# A nanobody against the ribonuclease VapC

The surface of the bacterial ribonuclease VapC that this nanobody covers comprises a helix near the N-terminus, the short loop after it, and a strand leading into the C-terminal tail. All structures and binding effects here are computed, and none is measured.

Target sequence: MIYYLDSSALVKRYAAESGSDRVMALVEGDQKIAVSWLAVPETLSAVARRAKGGAISTADLASIRGQLNRDMQRFMLVDVCGAPVYGIETLIARHALRGADSIHLSTALWLRKATKSTVVLVASDNELLAAARVERLKTLNPSEERKGFEALPG

Starting nanobody: QVQLVESGGGLVQAGGSLRLSCAASGANLDGIEMTWFRQAPGKEREFVAAVDEDGSYTTYLPSVKGRFTISRDNAKNTVYLQMSSLKPEDTAVYYCGGPIEDPSEPYQIHFYWGQGTQVTVSS

Folding the sequences together gives this model.
């Protein structure tokens, strides 16, 4: 099983926010993690904006860059060109997706085909998640959690 | 309905030991990586330990490595956390959880969490 993280999910690894503990559980476990090369500049941009706003110190920014570099050496890092994006026109026509979301979905679908593995799309955008389920990808929203204890009376 | 029930918490003196259990029903934990987290008062929920789908690989928070052991018994649908050499800073509510697919919602994996069990380590 491969967990494909979109940029919003990957950011939770490096910047503390809702769902970071769930992303940490995936990344620190023995799970196979995949990301698009698109996620690298998007993550760096998100972290840089927080640092400019004063939410991240210069020392923390340097530490985050170091961790991102180590993770990219370990993760399955998929190119944004060639086979991973060939089907993107069809996906945009079928699903009203923004450009970046279409790259993430196309890349995850290509990864499933190329590896013959179960791929779980990890993302917080409900439209992207709904499109992924139509394409028969499994989905995980790290911004959500469920109680396994108050289901009664359910 | 997915249920996760943590147990085995309590009050223990520093240097003591506890064994936590997480029993699942409404889903089979076989094939699912399971995680223990903890939350101390006024702090964020933090990763403690994870065990892979068959128990072959384990990962630990550095501060608990060598003191805590995570394990699983898939026949009992249960995950364990053996805690030894406990310190006051280990005081927290301990939760088990993981990415579980509810059969009634195909293709949707959700993070499920139990209610937690309190661990209190006195000096």
């Amino acid at each position: 099983m491969i967990y494909y993280l979109d940029s919003s999910a990957l950011v939770k690894r490096y910047a503390a926010e809702s769902g970071s503990d769930r992303v940490m559980a995936l990344v620190e476990g023995d799970q196979k993690i995949a990301v698009s090369w698109l996620a690298v500049p998007e993550t760096l941009s998100a972290v840089a904006r927080r640092a400019k706003g004063g939410a991240i110190s210069t020392a923390d920014l340097a530490s985050i860059r170091g961790q991102l570099n180590r993770d990219m050496q370990r993760f399955m890092l998929v190119d944004v060109c060639g086979a991973p994006v060939y089907g993107i026109e069809t996906l945009i026509a079928r699903h009203a997706l923004r450009g970046a979301d279409s790259i993430h979905l196309s890349t995850a679908l290509w990864l499933r085909k190329a590896t013959k593995s179960t791929v779980v799309l990890v993302a917080s955008d409900n439209e992207l998640l709904a499109a992924a389920r139509v394409e028969r990808l499994k989905t995980l929203n790290p911004s959500e959690e469920r109680k396994g204890f108050e289901a009664l009376p359910g | 309905q997915v249920q996760l029930v943590e147990s085995g918490g309590g009050l223990v003196q520093a240097g003591g030991s506890l064994r936590l259990s997480c029993a699942a029903s409404g889903a089979n934990l076989d094939g699912i990586e399971m995680t223990w987290f903890r939350q101390a008062p006024g702090k964020e929920r933090e990763f403690v330990a994870a065990v892979d789908e068959d128990g072959s690989y384990t990962t630990y928070l550095p501060s608990v490595k060598g003191r805590f052991t995570i394990s699983r018994d898939n026949a009992k649908n249960t995950v364990y956390l053996q805690m030894s050499s406990l310190k006051p800073e280990d005081t927290a509510v301990y939760y088990c959880g993981g990415p579980i697919e509810d059969p009634s919602e195909p293709y949707q994996i959700h993070f499920y969490w139990g209610q937690g069990t309190q661990v209190t380590v006195s000096s």

Numbering is sequential along each chain, with no antibody scheme applied. Mutations are always in the nanobody, and each design is compared with the template, the best design so far.

## CDR3 along the strand and tail

The first design is Gly31Arg/Tyr107Gly. Gly31 in CDR1 has no steady target contact. Tyr107 in CDR3 lies against the target's Arg133, Arg136 and Lys138, and hydrogen-bonds to Arg136 and Thr139. The variant's predicted grip on the target tightens, and it becomes the template.

Arg31 makes no steady contact either, while Gly107 keeps only the backbone hydrogen bond to target Thr139. The aromatic ring seems dispensable, but lost contacts do not explain a gain, and neither mutation can be credited alone.

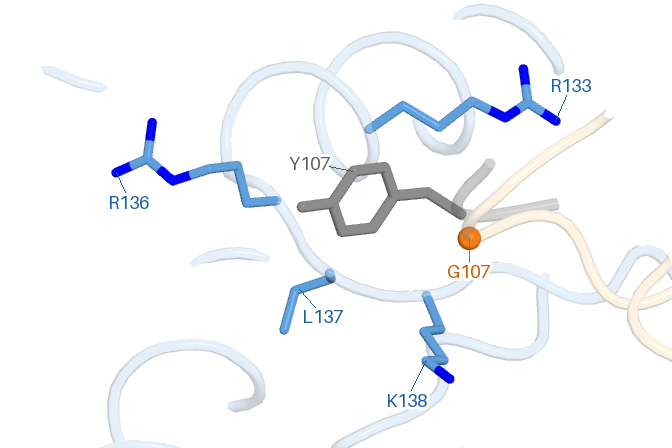
Tyr107Gly beside target Arg133, Arg136, Leu137 and Lys138, with the old side chain gray, the new one orange and target residues blue. These views use one predicted model apiece and draw its polar contacts as dashes; the text counts only contacts that most of the models share.

Glu105Gln neutralizes a CDR3 residue that forms a salt bridge with target Arg146. The modelled interaction is essentially undisturbed, and the template stays. Gln105 only grazes Arg146, but the binder's Asp102 takes over the salt bridge, which may compensate.

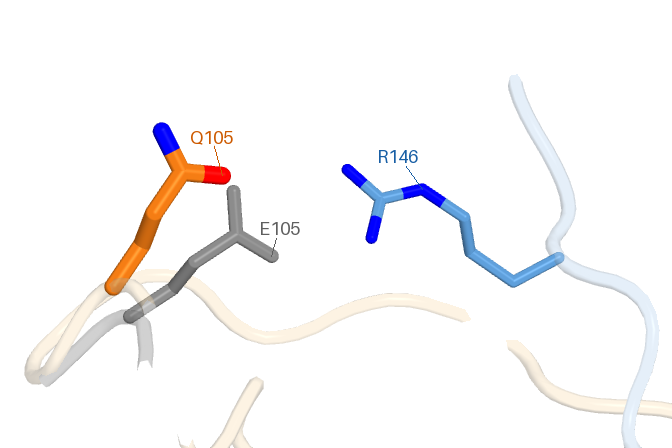
Glu105Gln near target Arg146.

## CDR2 at the Asp30 loop

Asp52Asn/Tyr57Arg changes two CDR2 residues. Asp52 sits close to the like charge of target Asp30, and Tyr57 rests on target Gly29 and Asp30. Given this pair, the variant is expected to surpass the template in binding, and it is carried forward.

Asn52 has little contact with Asp30, while Arg57 packs against it and forms a salt bridge. Removing a repulsion and adding an opposite charge both suit an acidic loop, though their shares are not separated.

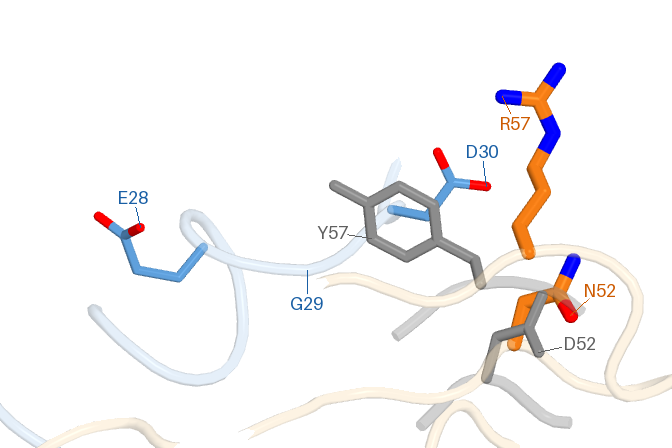
Tyr57Arg and Asp52Asn with target Glu28, Gly29 and Asp30.

## CDR1 and the helix face

In Thr35Gly/Phe111Tyr, CDR1's Thr35 only brushes target Ala25. CDR3's Phe111 nestles among target Arg22, Ala25, Leu26 and Leu140, with a backbone hydrogen bond to Arg146. Predicted binding comes out about equal to the template's, so neither mutation is kept.

Gly35 has no steady contact. Tyr111 retains the helix contacts but loses those with Leu140 and Arg146. The site appears to tolerate a similar aromatic ring.

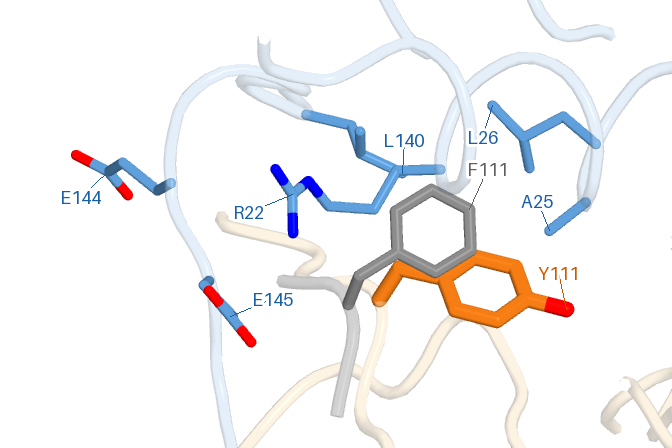
Phe111Tyr among target Arg22, Ala25, Leu26, Leu140, Glu144 and Glu145.

Asn28Thr alters a CDR1 residue with no steady target contact. The computed grip neither tightens nor loosens, and the template is unchanged. The binder's Thr28 also stays clear of the target, which probably accounts for the indifference.

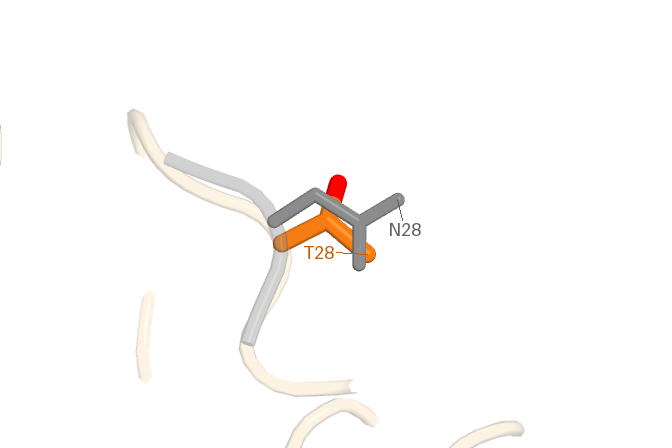
Asn28Thr, with no target residue close enough to draw.

## The Asp30 loop and Arg146

Glu33His/Glu105Trp replaces two acids. Glu33 in CDR1 packs along target Gly29, Asp30 and Gln31 and hydrogen-bonds to the Asp30 backbone, close to that residue's negative charge. Glu105 pairs with target Arg146. The predicted interaction is about as strong as before, and the template stays.

His33 touches and hydrogen-bonds to Gln31, while Trp105 lies against Arg146 in place of the salt bridge. Relieved repulsion may be offset by lost contacts, including the packing of binder Arg57 on Asp30.

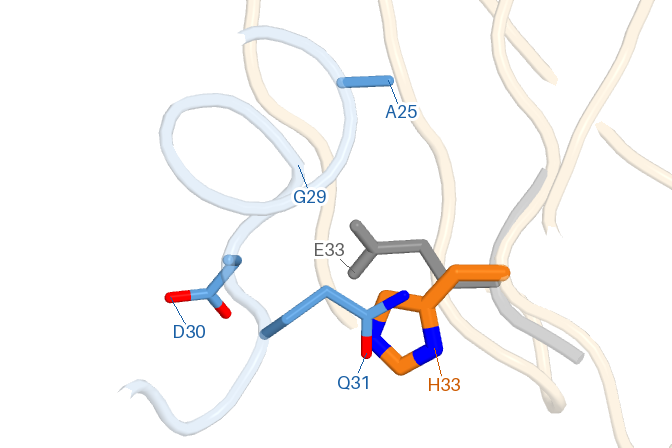
Glu33His with target Ala25, Gly29, Asp30 and Gln31.

Arg57Phe replaces the CDR2 residue that packs and forms a salt bridge with target Asp30. The variant is expected to equal the template in binding, so Arg57 stays.

Phe57 covers target Gly29 and Asp30, and binder Asn52 now hydrogen-bonds to Asp30. The salt bridge thus looks replaceable. This hints that removing the binder's Asp52 mattered in the earlier gain.

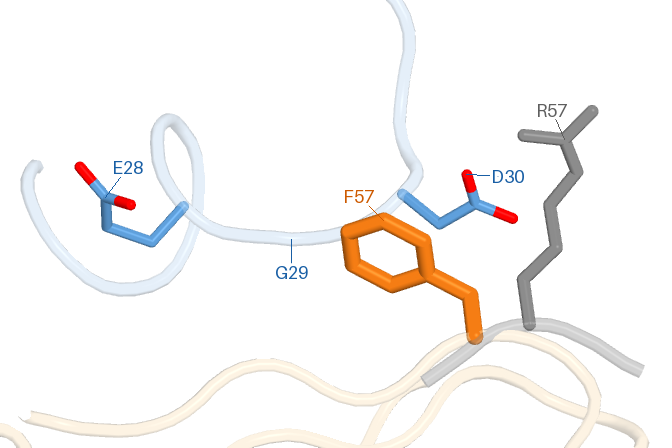
Arg57Phe with target Glu28, Gly29 and Asp30.

Asn52Tyr/Glu105Arg changes a residue at the fringe of target Asp30 and one paired with target Arg146. Modelled binding comes out weaker than the template's, and the pair is dropped.

Tyr52 still hardly reaches Asp30. Arg105 has no steady contact, and binder Asp102 picks up Arg146. Since losing this salt bridge was tolerated before, the cost may come from a positive charge near Arg146 or from bulk at position 52.

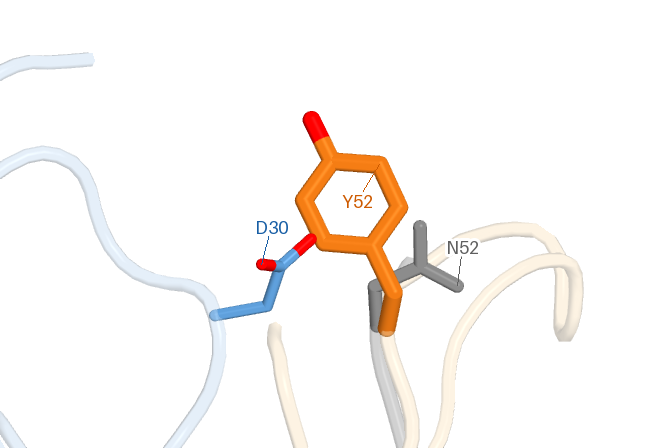
Asn52Tyr near target Asp30.

## The strand and the end of the helix

In Thr59Asp/Ile109Val, CDR2's Thr59 skims target Glu28, Gly29 and Asp30. CDR3's Ile109 packs against target Val120, Lys138 and Leu140, with a backbone hydrogen bond to Thr139. The predicted grip loosens greatly, and the template stays.

Val109 keeps the same partners, but Asp59 has no steady contact. The nanobody shifts, and its framework loses packing on target Asp21 and a backbone bond to target Gly148. An acid beside Glu28 and Asp30 is a plausible cause, although the smaller valine may contribute.

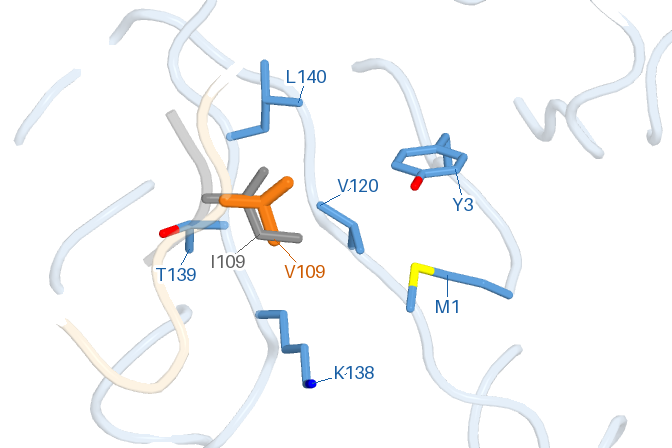
Ile109Val among target Met1, Tyr3, Val120, Lys138, Thr139 and Leu140.

Thr59Ser/Glu105Gln again changes the threonine skimming target Glu28 to Asp30 and the glutamate paired with target Arg146. The computed interaction is largely undisturbed, and neither mutation is kept.

Ser59 hydrogen-bonds to the Glu28 backbone, and Gln105 scarcely meets Arg146. As Glu105Gln was neutral alone, a small uncharged hydroxyl residue seems sufficient at position 59.

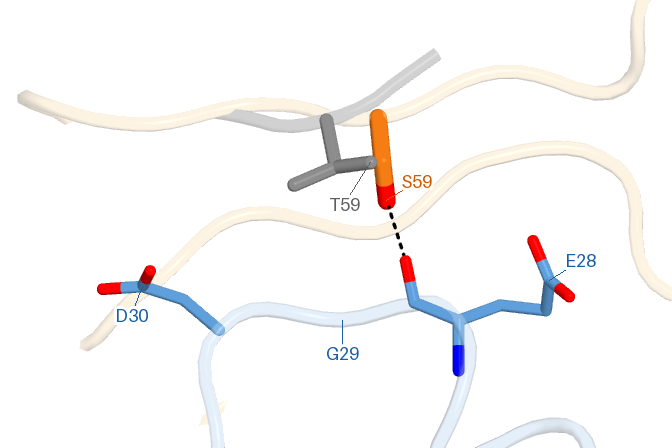
Thr59Ser with target Glu28, Gly29 and Asp30.

Glu33Ala shortens the CDR1 acid that lies along target Gly29 to Gln31, bonded to the Asp30 backbone and near its charge. The variant is expected to surpass the template in binding, and it becomes the new template.

Ala33 still packs on Gly29 and Gln31. Binder Thr35, Phe47 and Ala50 gain contact with target Ala25, Met24 and Glu28, respectively, while binder Phe37 and Arg45 lose some packing. Removing the repulsion apparently outweighs the lost hydrogen bond. Small size may help too, since the histidine design brought no gain.

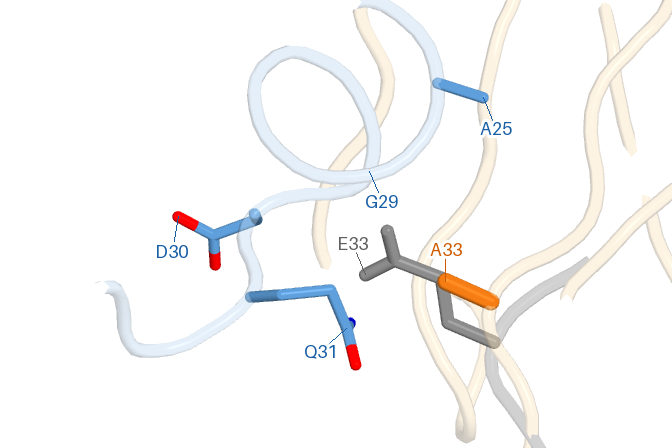
Glu33Ala with target Ala25, Gly29, Asp30 and Gln31.

## CDR3 around Leu26 and Arg146

Pro99Tyr/His110Ala changes two CDR3 residues. Pro99 rests on target Leu26, and His110 packs against and hydrogen-bonds to target Arg146. Predicted binding comes out far weaker than the template's, and both are discarded.

Tyr99 reaches target Arg22, Leu26 and Leu140 and bonds to the Arg22 backbone, while Ala110 keeps the packing without the hydrogen bond. Binder Ala33 and Glu53 lose hold of target Gln31. The bulky tyrosine may unseat neighboring contacts, though the missing histidine could also be responsible.

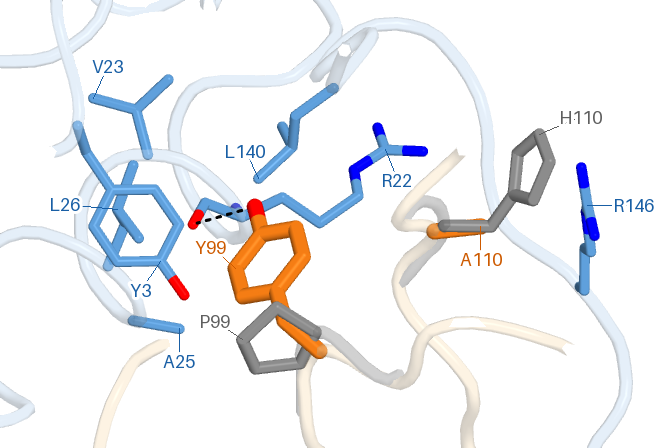
Pro99Tyr and His110Ala with target Tyr3, Arg22, Val23, Ala25, Leu26, Leu140 and Arg146.

In Ala33Thr/Pro99Glu, the outgoing alanine touches target Gly29 and Gln31, and the proline touches target Leu26. The modelled grip loosens sharply, and the template stays.

Thr33 only grazes Gln31. Glu99 forms a salt bridge with target Arg22 and contacts Leu140 in place of Leu26, while binder Thr35 and Phe47 lose packing on the helix. Both designs lacking Pro99 fare much worse, suggesting that its compact, rigid ring matters, but each carries a second mutation.

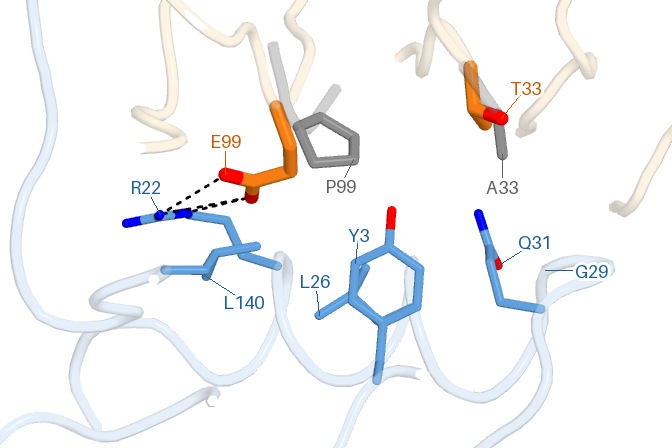
Pro99Glu and Ala33Thr with target Tyr3, Arg22, Leu26, Gly29, Gln31 and Leu140.

Glu105Trp/Tyr112Glu changes two CDR3 partners of target Arg146: Glu105 forms a salt bridge with it, and Tyr112 packs and hydrogen-bonds there. Due to this pair, the predicted interaction is undermined, and it is not kept.

Glu112 forms a salt bridge with Arg146, and Trp105 has no steady contact. Binder Leu4 loses its backbone bond to target Gly148, and binder Ala33 loses its packing. Trp105 was tolerated in an earlier pair, so losing the Tyr112 ring is the likelier cost.

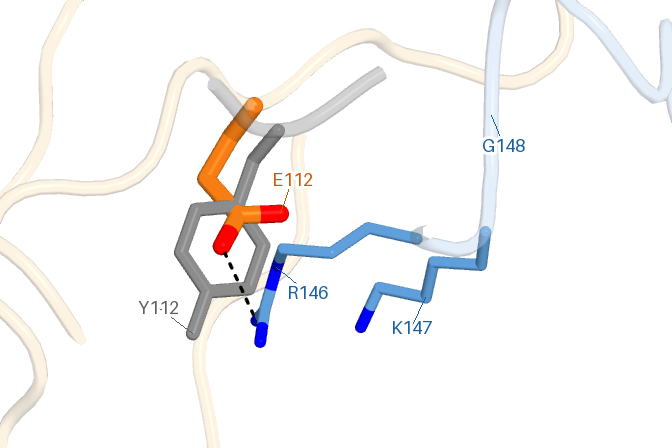
Tyr112Glu with target Arg146, Lys147 and Gly148.

Gly107Pro/Phe111Trp enlarges two CDR3 residues. Gly107 has only its backbone bond to target Thr139. Phe111 contacts target Arg22, Ala25, Leu26 and Leu140 and bonds to the Arg146 backbone. The variant is expected to fall short of the template in binding, and it is set aside.

Both backbone bonds survive. Pro107 adds packing on target Arg133, Leu137 and Lys138, while Trp111 loses Leu140, as the tolerated tyrosine did. Some CDR1 and CDR2 contacts also vanish, so the stiffer proline or larger indole may alter how the nanobody sits.

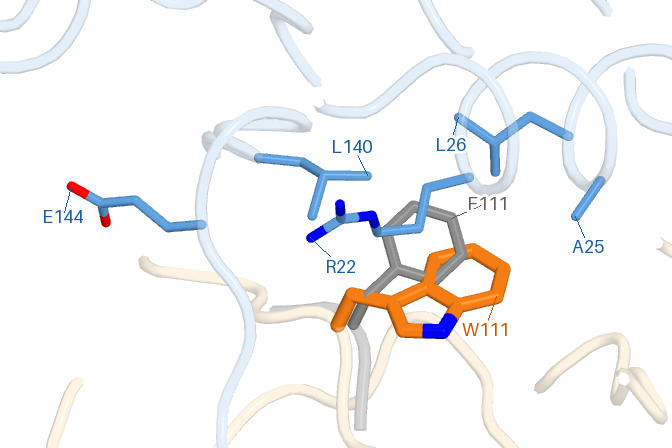
Phe111Trp among target Arg22, Ala25, Leu26, Leu140 and Glu144.

## The whole interface

The best design carries Gly31Arg/Glu33Ala/Asp52Asn/Tyr57Arg/Tyr107Gly. It is predicted to bind far better than the starting nanobody, with a confidently modelled interface.

Final nanobody: QVQLVESGGGLVQAGGSLRLSCAASGANLDRIAMTWFRQAPGKEREFVAAVNEDGSRTTYLPSVKGRFTISRDNAKNTVYLQMSSLKPEDTAVYYCGGPIEDPSEPGQIHFYWGQGTQVTVSS

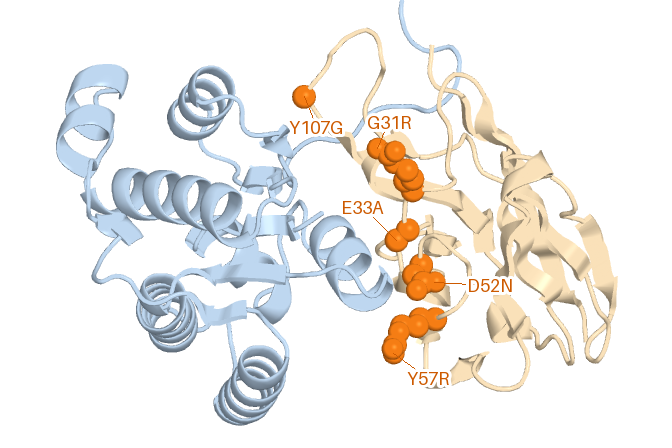
The final complex, with the target pale blue, the binder pale orange and side chains that differ from the start as orange spheres.

The predictions favor a CDR3 that combines hydrophobic packing with backbone pairing. Binder Ile109 and Phe111 flank target Leu140, and compact Pro99 rests on target Leu26. Binder positions 107 and 109 bond to the target's Thr139 backbone, where glycine suffices at 107. Binder His110, Tyr112 and Trp113 hold the tail around target Arg146, whereas the salt bridge from position 105 is optional. In the framework, Phe37 and Phe47 cover the helix, and Arg45 pairs with target Asp21 and Glu145.

Facing the target's acidic Glu28 and Asp30, the predictions favor alanine at binder position 33, neutral asparagine at 52, arginine or phenylalanine at 57, and threonine or serine at 59. They argue against acids at 33, 52 and 59. On the less certain evidence of paired mutations, they also discourage replacing Pro99, stripping the rings at 110 and 112, and combining proline at 107 with tryptophan at 111, even when the change creates new contacts.